The target is a bacterial YCII-related domain-containing protein.

Target sequence: MTTLFAIHALDRDGALPVRLAHYDAHKAFLSDTSAHGVRIVMSGPLMSDDGEAMIGSLFLVEAPDRSHVEAFNRADPFHAAGIWRAVTITRFLRRQG

Starting nanobody, numbered sequentially along its chain: QVQLVESGGGLVQAGGSLRLSCAASGSISSIFLMGWYRQAPGKQRELVAAITGPGELTYGDFVKGRFTISRGNAKNTVYLQMNSLSVEDTAVYYCAALVLLESGDLEMYWGQGTQVTVSS

The two are predicted to dock like this:
């Protein structure tokens, strides 16, 4: 039995150059999530309203429980690089999509 | 799709100056970030300087006012003016860009790297 979770992560000021430095490692991490018991339903950068800046990351994942999602998030190279100033993990009930 | 072409590296004596340039070409919709990173032997790659699409500048702490990033009028070329060089600045310098392609894909590109060697 699996449950959906939303991971909403907001970048600290000046994060974009650091994201660039760690971007390949982040993509590689996301390409194989089975070791964490997590399946990514969708993910991508959060953008400013004018579309000119990345301001965070959003993930929708399936996992057995919150603790698997927390471990997955902590294992992301972006976490170790200190890119996110705030991460919120919230259980999500899919109604549409 | 996108190529980054670097130039301007070389050998210089301590206290000297170099100017690096990097041009991006290809199927580019917009450039979110262009900049310079460096890697010395046995060390991790580190940020030197970057400029965002809107023009916001970021420098690595070690730069301490010695280097200046600038951008050409077409926004697809960046320059790194490197002054007051010391032996600790010896490294391979890489141009990097985060690019929105005309396809809609968001991709990161690195140049081949250019060697900067500072002799004492």
């Amino acid at each position: 039995m699996t449950t959906l979770f939303a991971i909403h992560a907001l970048d600290r000021d000046g994060a974009l150059p650091v994201r660039l430095a760690h971007y390949d490692a982040h993509k590689a991490f996301l390409s194989d999530t089975s070791a964490h018991g997590v399946r990514i339903v969708m993910s991508g950068p959060l953008m400013s309203d004018d579309g000119e800046a990345m301001i965070g990351s959003l993930f929708l994942v399936e996992a057995p429980d919150r603790s698997h999602v927390e471990a997955f998030n902590r294992a992301d190279p972006f976490h170790a690089a200190g890119i996110w100033r705030a991460v919120t993990i919230t259980r999500f009930l899919r109604r549409q999509g | 799709q996108v190529q980054l072409v670097e130039s301007g590296g070389g050998l210089v004596q301590a206290g000297g100056s170099l100017r690096l340039s990097c041009a991006a070409s290809g199927s580019i919709s917009s450039i979110f970030l262009m900049g310079w990173y460096r890697q010395a032997p046995g060390k991790q790659r580190e940020l030197v300087a970057a400029i965002t699409g809107p023009g916001e500048l970021t420098y690595g702490d070690f730069v301490k006012g010695r280097f200046t990033i600038s951008r050409g009028n077409a926004k697809n070329t960046v320059y790194l003016q490197m002054n007051s060089l010391s032996v600790e600045d010896t490294a391979v310098y890489y141009c990097a860009a985060l690019v929105l392609l005309e396809s809609g894909d968001l991709e990161m590109y690195w140049g081949q790297g250019t060697q900067v060697t500072v002799s004492s």

All structures and changes in binding described here come from computation, not experiment.

## Trial 1: CDR1 and CDR2

The nanobody first received L33->V + T52->N. Its L33 lay against the target's L16, P17 and L20, while T52 only grazed L16. The variant ranked about the same as the start, and neither mutation was kept.

The shorter V33 lost target P17, whereas N52 made fuller contact with L16. Small gains and losses may have cancelled out.

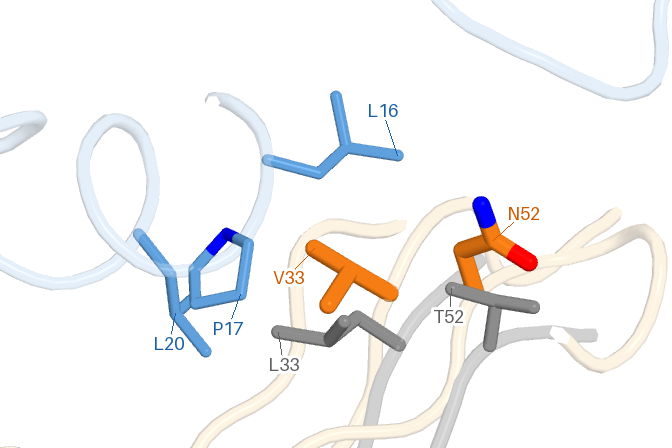
L33->V + T52->N, with old side chains in gray, new ones in orange, and target L16, P17 and L20 in blue. In every panel, a dashed line is a polar contact in that particular model; the text goes by what most predictions agree on, which may be fewer bonds.

## Trial 2: Three hydrophobic positions

Next came F32->G + L33->Y + L98->Y. Binder F32 had touched target M47 and M54, L33 had covered L16, P17 and L20, and L98 had met M54. The combination was predicted to diminish binding and was dropped.

The variant could not be placed reliably on the target. Removing one ring while adding two elsewhere may have spoiled the fit.

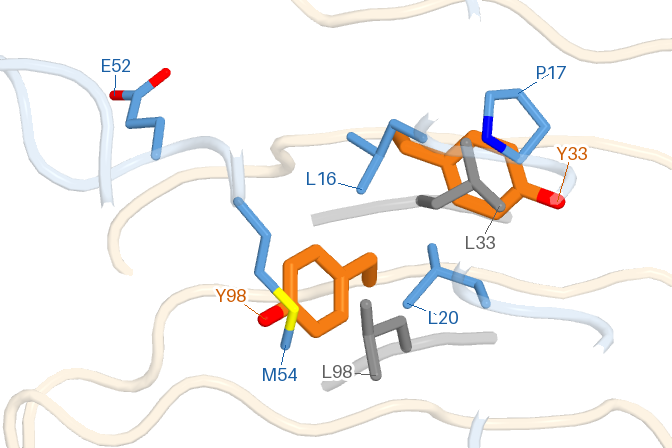
L33->Y + L98->Y beside target L16, P17, L20, E52 and M54.

## Trial 3: One change in each loop

In F32->Y + P54->N + L98->R, the original F32 and L98 shared target M54, and binder P54 just brushed target E52. The result ranked worse, so the starting design stayed.

No dependable pose emerged. Putting a charged arginine where leucine had met methionine was one plausible cost, though it was not tested alone.

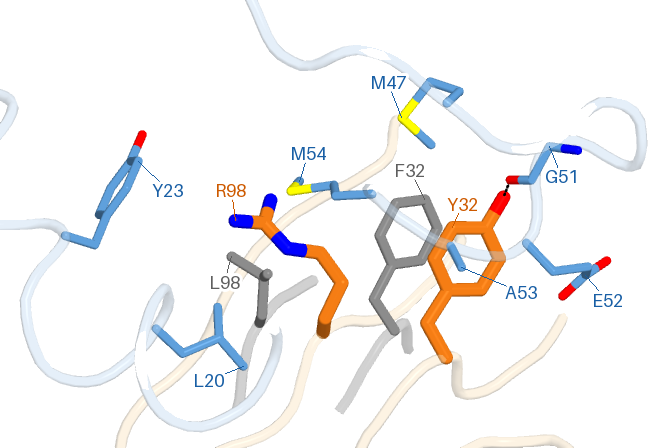
F32->Y + L98->R among target residues including Y23, M47 and M54.

## Trial 4: Two arginines in CDR2

G53->R + P54->R replaced a glycine with no lasting target contact and the proline at the fringe of target E52. The modelled interaction got much stronger, making this the best design so far.

Binder R53 lay along target E52 and formed a salt bridge with it. R54 paired with target D50, hydrogen-bonded to S48 and touched A53. Long, positive side chains probably suited this acidic loop, which the old residues had hardly reached, but the two contributions could not be separated.

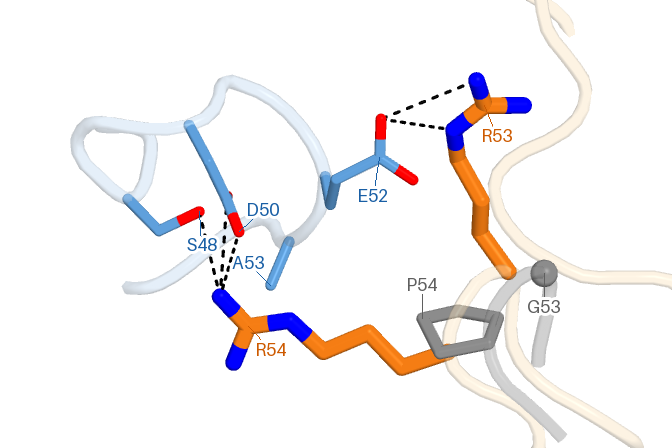
G53->R + P54->R with target S48, D50, E52 and A53.

## Trial 5: Two leucines and an arginine

L33->M + R53->Y + L106->V altered three contact points. Binder L33 had rested on target L16, P17 and L20, and R53 had paired with E52. Binder L106 had touched target P45 and M54 and made a backbone hydrogen bond to Y23. The set was computed to be highly unfavorable and was discarded.

Its contacts were uncertain, but tyrosine could not preserve a salt bridge, and valine may have lacked leucine's reach.

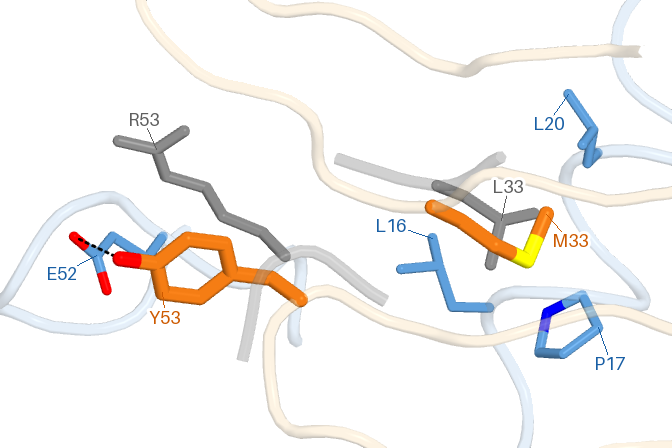
L33->M + R53->Y near target L16, P17, L20 and E52.

## Trial 6: Positions 32, 58 and 106

Before F32->Y + T58->I + L106->R, binder F32 contacted target M47, E52 and M54, T58 met P17, and L106 engaged Y23, P45 and M54. The variant ranked worse than the best design so far and was set aside.

The nanobody shifted on the target. Its I58 still met target P17, but Y32 retained only E52, and R106 traded the leucine's contacts for a hydrogen bond to the backbone of G51. That bond probably did not repay the lost hydrophobic packing.

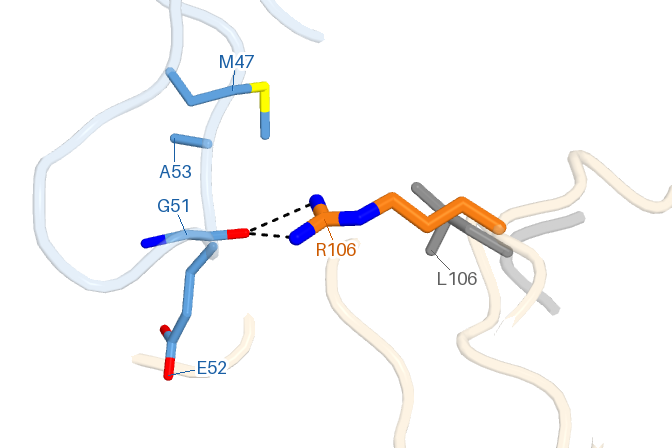
L106->R near target M47, G51, E52 and A53, with the old binder superimposed on the new pose.

## Trial 7: A tyrosine in CDR3

The single mutation M108->Y replaced a methionine that leaned on target L20 and Y23. It was predicted to boost binding and joined the two arginines in the best design so far.

Binder Y108 stayed against target Y23 and reached D24, forming a hydrogen bond. A ring with a polar tip seemed to suit this partly aromatic, partly charged surface. The gain came even though binder L106 lost its hydrogen bond to target Y23 and binder E107 its salt bridge to target K27.

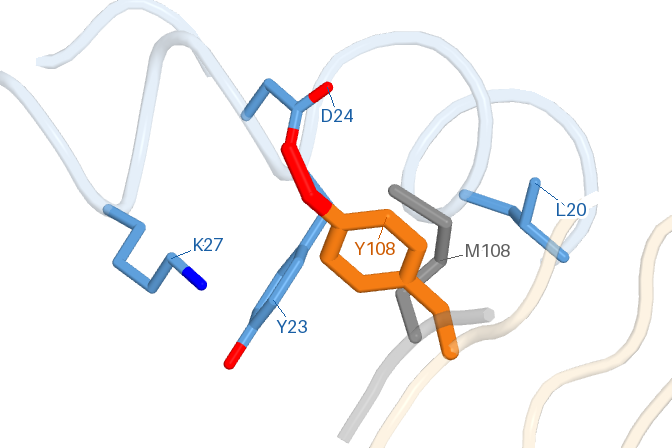
M108->Y with target L20, Y23, D24 and K27.

## Trial 8: Tyrosine at position 96

A96->Y put a large ring in place of a methyl group that touched target L20. The modelled interaction got far weaker, and alanine stayed.

There was no trustworthy pose to inspect. Since alanine already reached the target, tyrosine probably had too little room.

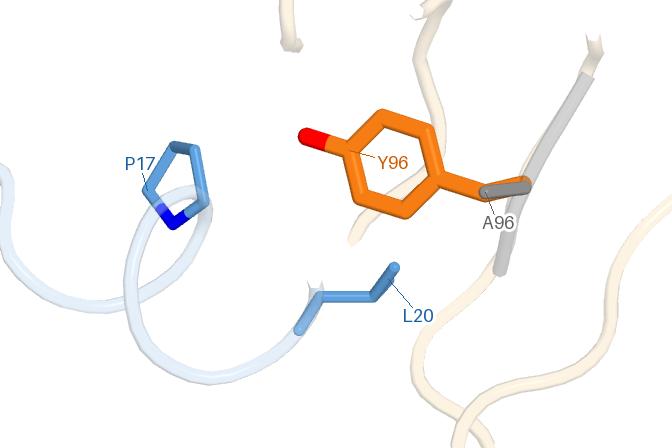
A96->Y near target P17 and L20, with the variant superimposed on the earlier design's pose.

## Trial 9: Leucine at position 96

A96->L gave the same neighbor of target L20 a branched, nonpolar side chain. It ranked far worse than the best design so far and was dropped.

L96 still touched target L20, but the nanobody moved. Its Y37 exchanged a hydrogen bond to the backbone of target P17 for bonds to the backbones of L20 and A21, and its L33 lost P17. Both substitutions at position 96 suggested that extra bulk kept the surfaces from seating properly.

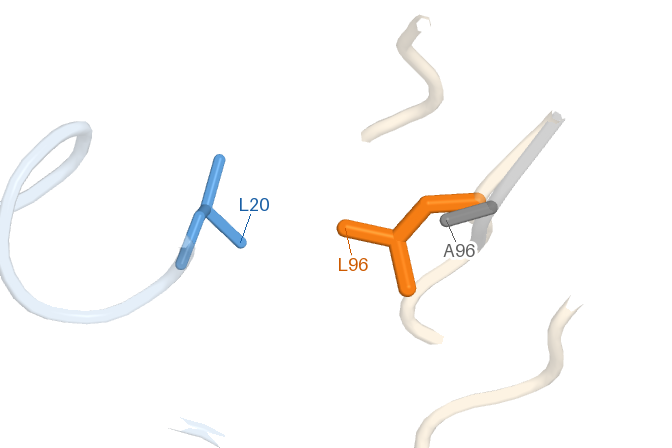
A96->L beside target L20, with the old binder superimposed on the new pose.

## Trial 10: Positions 32, 33 and 53

F32->Y + L33->I + R53->G followed. Binder F32 had touched target M47 and E52, L33 had covered L16, P17 and L20, and R53 had paired with E52. The mutations were computed to be unfavorable and were not carried forward.

Y32 and I33 preserved their predecessors' contacts, and Y32 added target M54, but G53 made no stable contact. The missing salt bridge was the likeliest cost, although it was not isolated.

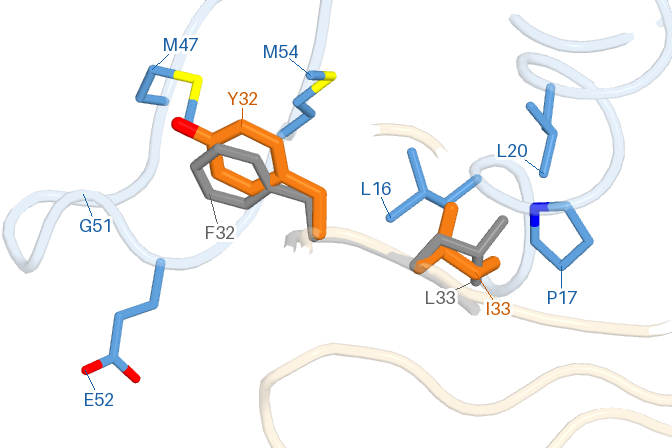
F32->Y + L33->I with target residues including L16, P17, L20, M47 and M54.

## Trial 11: Two amides

F32->Q + R54->N replaced the ring next to target M47 and E52 and the arginine paired with target D50. This was predicted to diminish binding sharply, leaving the best design so far unchanged.

In a shifted pose, Q32 only skimmed target E52 and N54 found no steady partner. Giving up hydrophobic packing and a charge pair together probably loosened the hold on this loop.

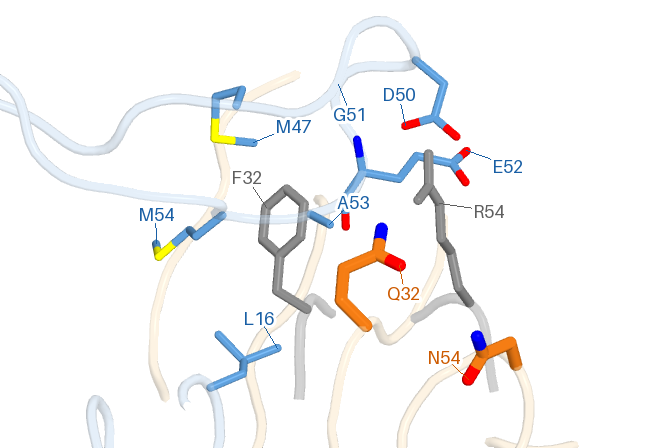
F32->Q + R54->N near target residues including M47, D50 and E52.

## Trial 12: Three polar substitutions

The next mutations were F32->H + L33->N + Y108->T. Binder F32 had met target M47 and E52, L33 had met L16, P17 and L20, and Y108 had engaged Y23 and D24. The modelled interaction got weaker, so the set was dropped.

H32 now touched target M54 instead, and N33 kept the leucine's partners. T108 lay against target L20 and Y23 and still hydrogen-bonded to D24. The contacts alone did not explain the decline, though asparagine may have been a poor match for nonpolar neighbors.

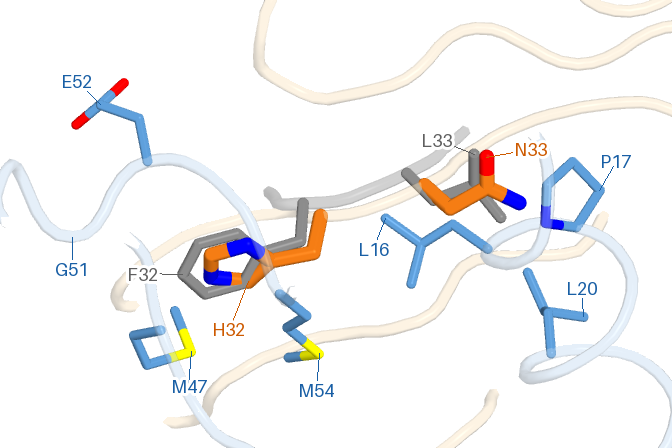
F32->H + L33->N beside target residues including L16, P17, L20, M47 and M54.

## Trial 13: Two isoleucines and an aspartate

L33->I + R54->I + Y108->D changed the leucine on target L16, P17 and L20, the arginine paired with D50, and the tyrosine against Y23 and D24. The variant ranked far better and became the best design so far.

I33 kept the same partners, while I54 gave up the salt bridge and settled against target E52 and A53. D108 touched target Y23 and formed a salt bridge with K27, despite lying near the negative D24. Binder R45 also gained a hydrogen bond to the backbone of target A21. The new charge pair and packing may have outweighed the repulsion, but no single mutation could be credited.

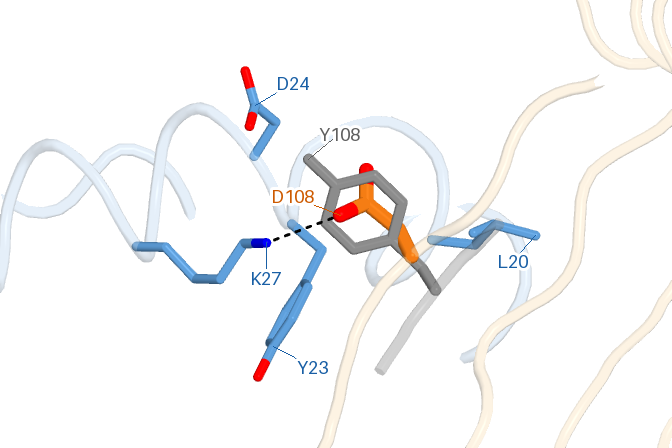
Y108->D with target L20, Y23, D24 and K27.

## Trial 14: Nonpolar swaps

In I33->F + L98->M + L106->M, the outgoing I33 had covered target L16, P17 and L20. Binder L98 and L106 had both touched target Y23 and M54, with L106 also reaching P45. The combination was computed to be strongly unfavorable and was not kept.

The binding pose was unresolved. All three positions remained hydrophobic, so shape was the likelier problem, perhaps the broad ring at 33.

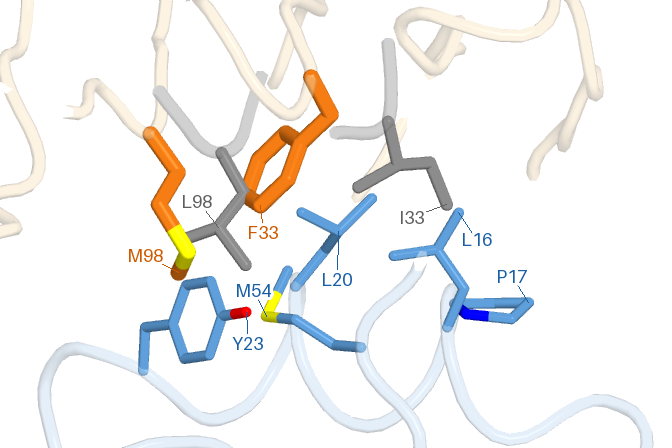
I33->F + L98->M near target L16, P17, L20, Y23 and M54.

## Trial 15: Two reversions and a ring

I33->L + I54->R + L106->F restored two earlier residues and enlarged a third. Binder I33 had contacted target L16, P17 and L20, I54 had met E52 and A53, and L106 had engaged Y23, P45 and M54. The modelled interaction got much weaker, and the trial 13 design stayed.

L33 held the same contacts, and R54 again bonded to target S48 and D50. F106 gained target M47 but lost both its packing and its backbone hydrogen bond with Y23. That loss may have mattered, as may undoing part of trial 13.

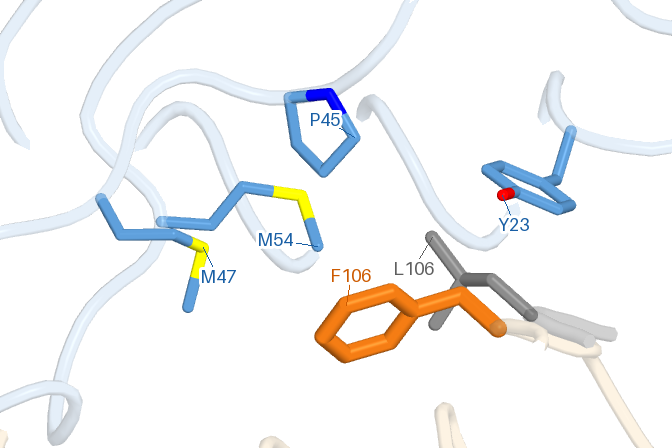
L106->F with target Y23, P45, M47 and M54.

## Trial 16: Positions 32 and 107

F32->N + E107->D replaced the ring against target M47, E52 and M54 and shortened the glutamate paired with target K27. The pair ranked far worse and was discarded.

No reliable complex was predicted. Asparagine probably could not cover the methionines as phenylalanine had, and aspartate may have reached the lysine less easily.

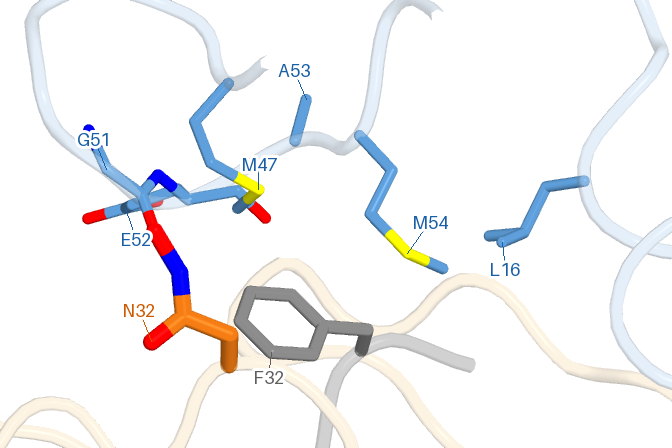
F32->N among target residues including M47, E52 and M54.

## Trial 17: Two aromatic substitutions

I33->W + D108->F replaced the isoleucine on target L16, P17 and L20 and the aspartate that touched Y23 and paired with K27. The mutations were predicted to diminish binding greatly and were not adopted.

The new contacts could not be established. Tryptophan may have crowded the target's helix, and phenylalanine had no charge to offer the lysine.

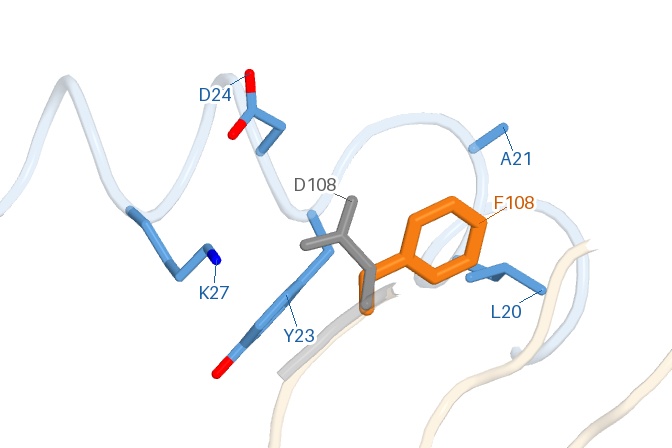
D108->F near target L20, A21, Y23, D24 and K27, with the variant superimposed on the earlier design's pose.

## What the predictions favor

The best design overall came from trial 13. It differed from the start by L33->I + G53->R + P54->I + M108->D and ranked far better, with a confidently predicted interface.

Final sequence: QVQLVESGGGLVQAGGSLRLSCAASGSISSIFIMGWYRQAPGKQRELVAAITRIGELTYGDFVKGRFTISRGNAKNTVYLQMNSLSVEDTAVYYCAALVLLESGDLEDYWGQGTQVTVSS

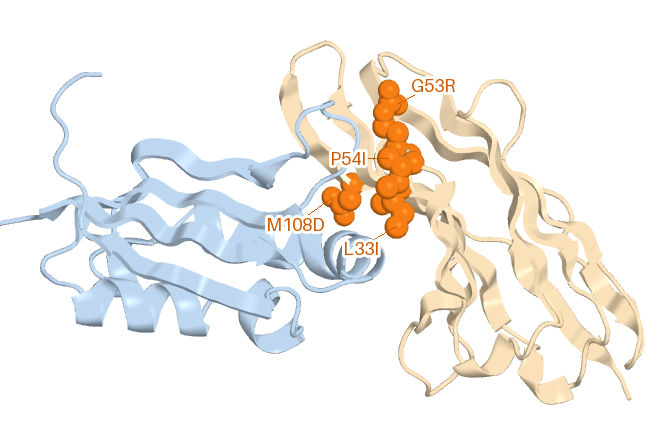
The whole final complex, with the target in pale blue, the binder in pale orange, and side chains that differ from the start as orange spheres.

Against the target's helical L16, P17 and L20, the predictions favor a medium-sized aliphatic residue at binder position 33 and a small alanine at 96. Framework residues support them, with binder Y37 and R45 hydrogen-bonding to the target's backbone, and L47 and W110 adding packing. Binder F32, L98 and L106 provide hydrophobic cover for the surface formed by target Y23, P45, M47 and M54.

Around these nonpolar contacts, the favored binder pairs R53 with target E52, and E107 and D108 with target K27. Not every charge needs a partner: the top design had isoleucine at 54, although arginine there could reach target D50. At binder position 108, tyrosine outranked methionine on its own, while aspartate belonged to the best combination.

The clearest thing to avoid is bulk at binder position 96, where two single mutations each ranked far worse. The predictions also disfavored every variant with an aromatic residue at 33 or a replacement for F32, R53, L98 or L106, though those mutations always came with others, so their individual costs remain uncertain.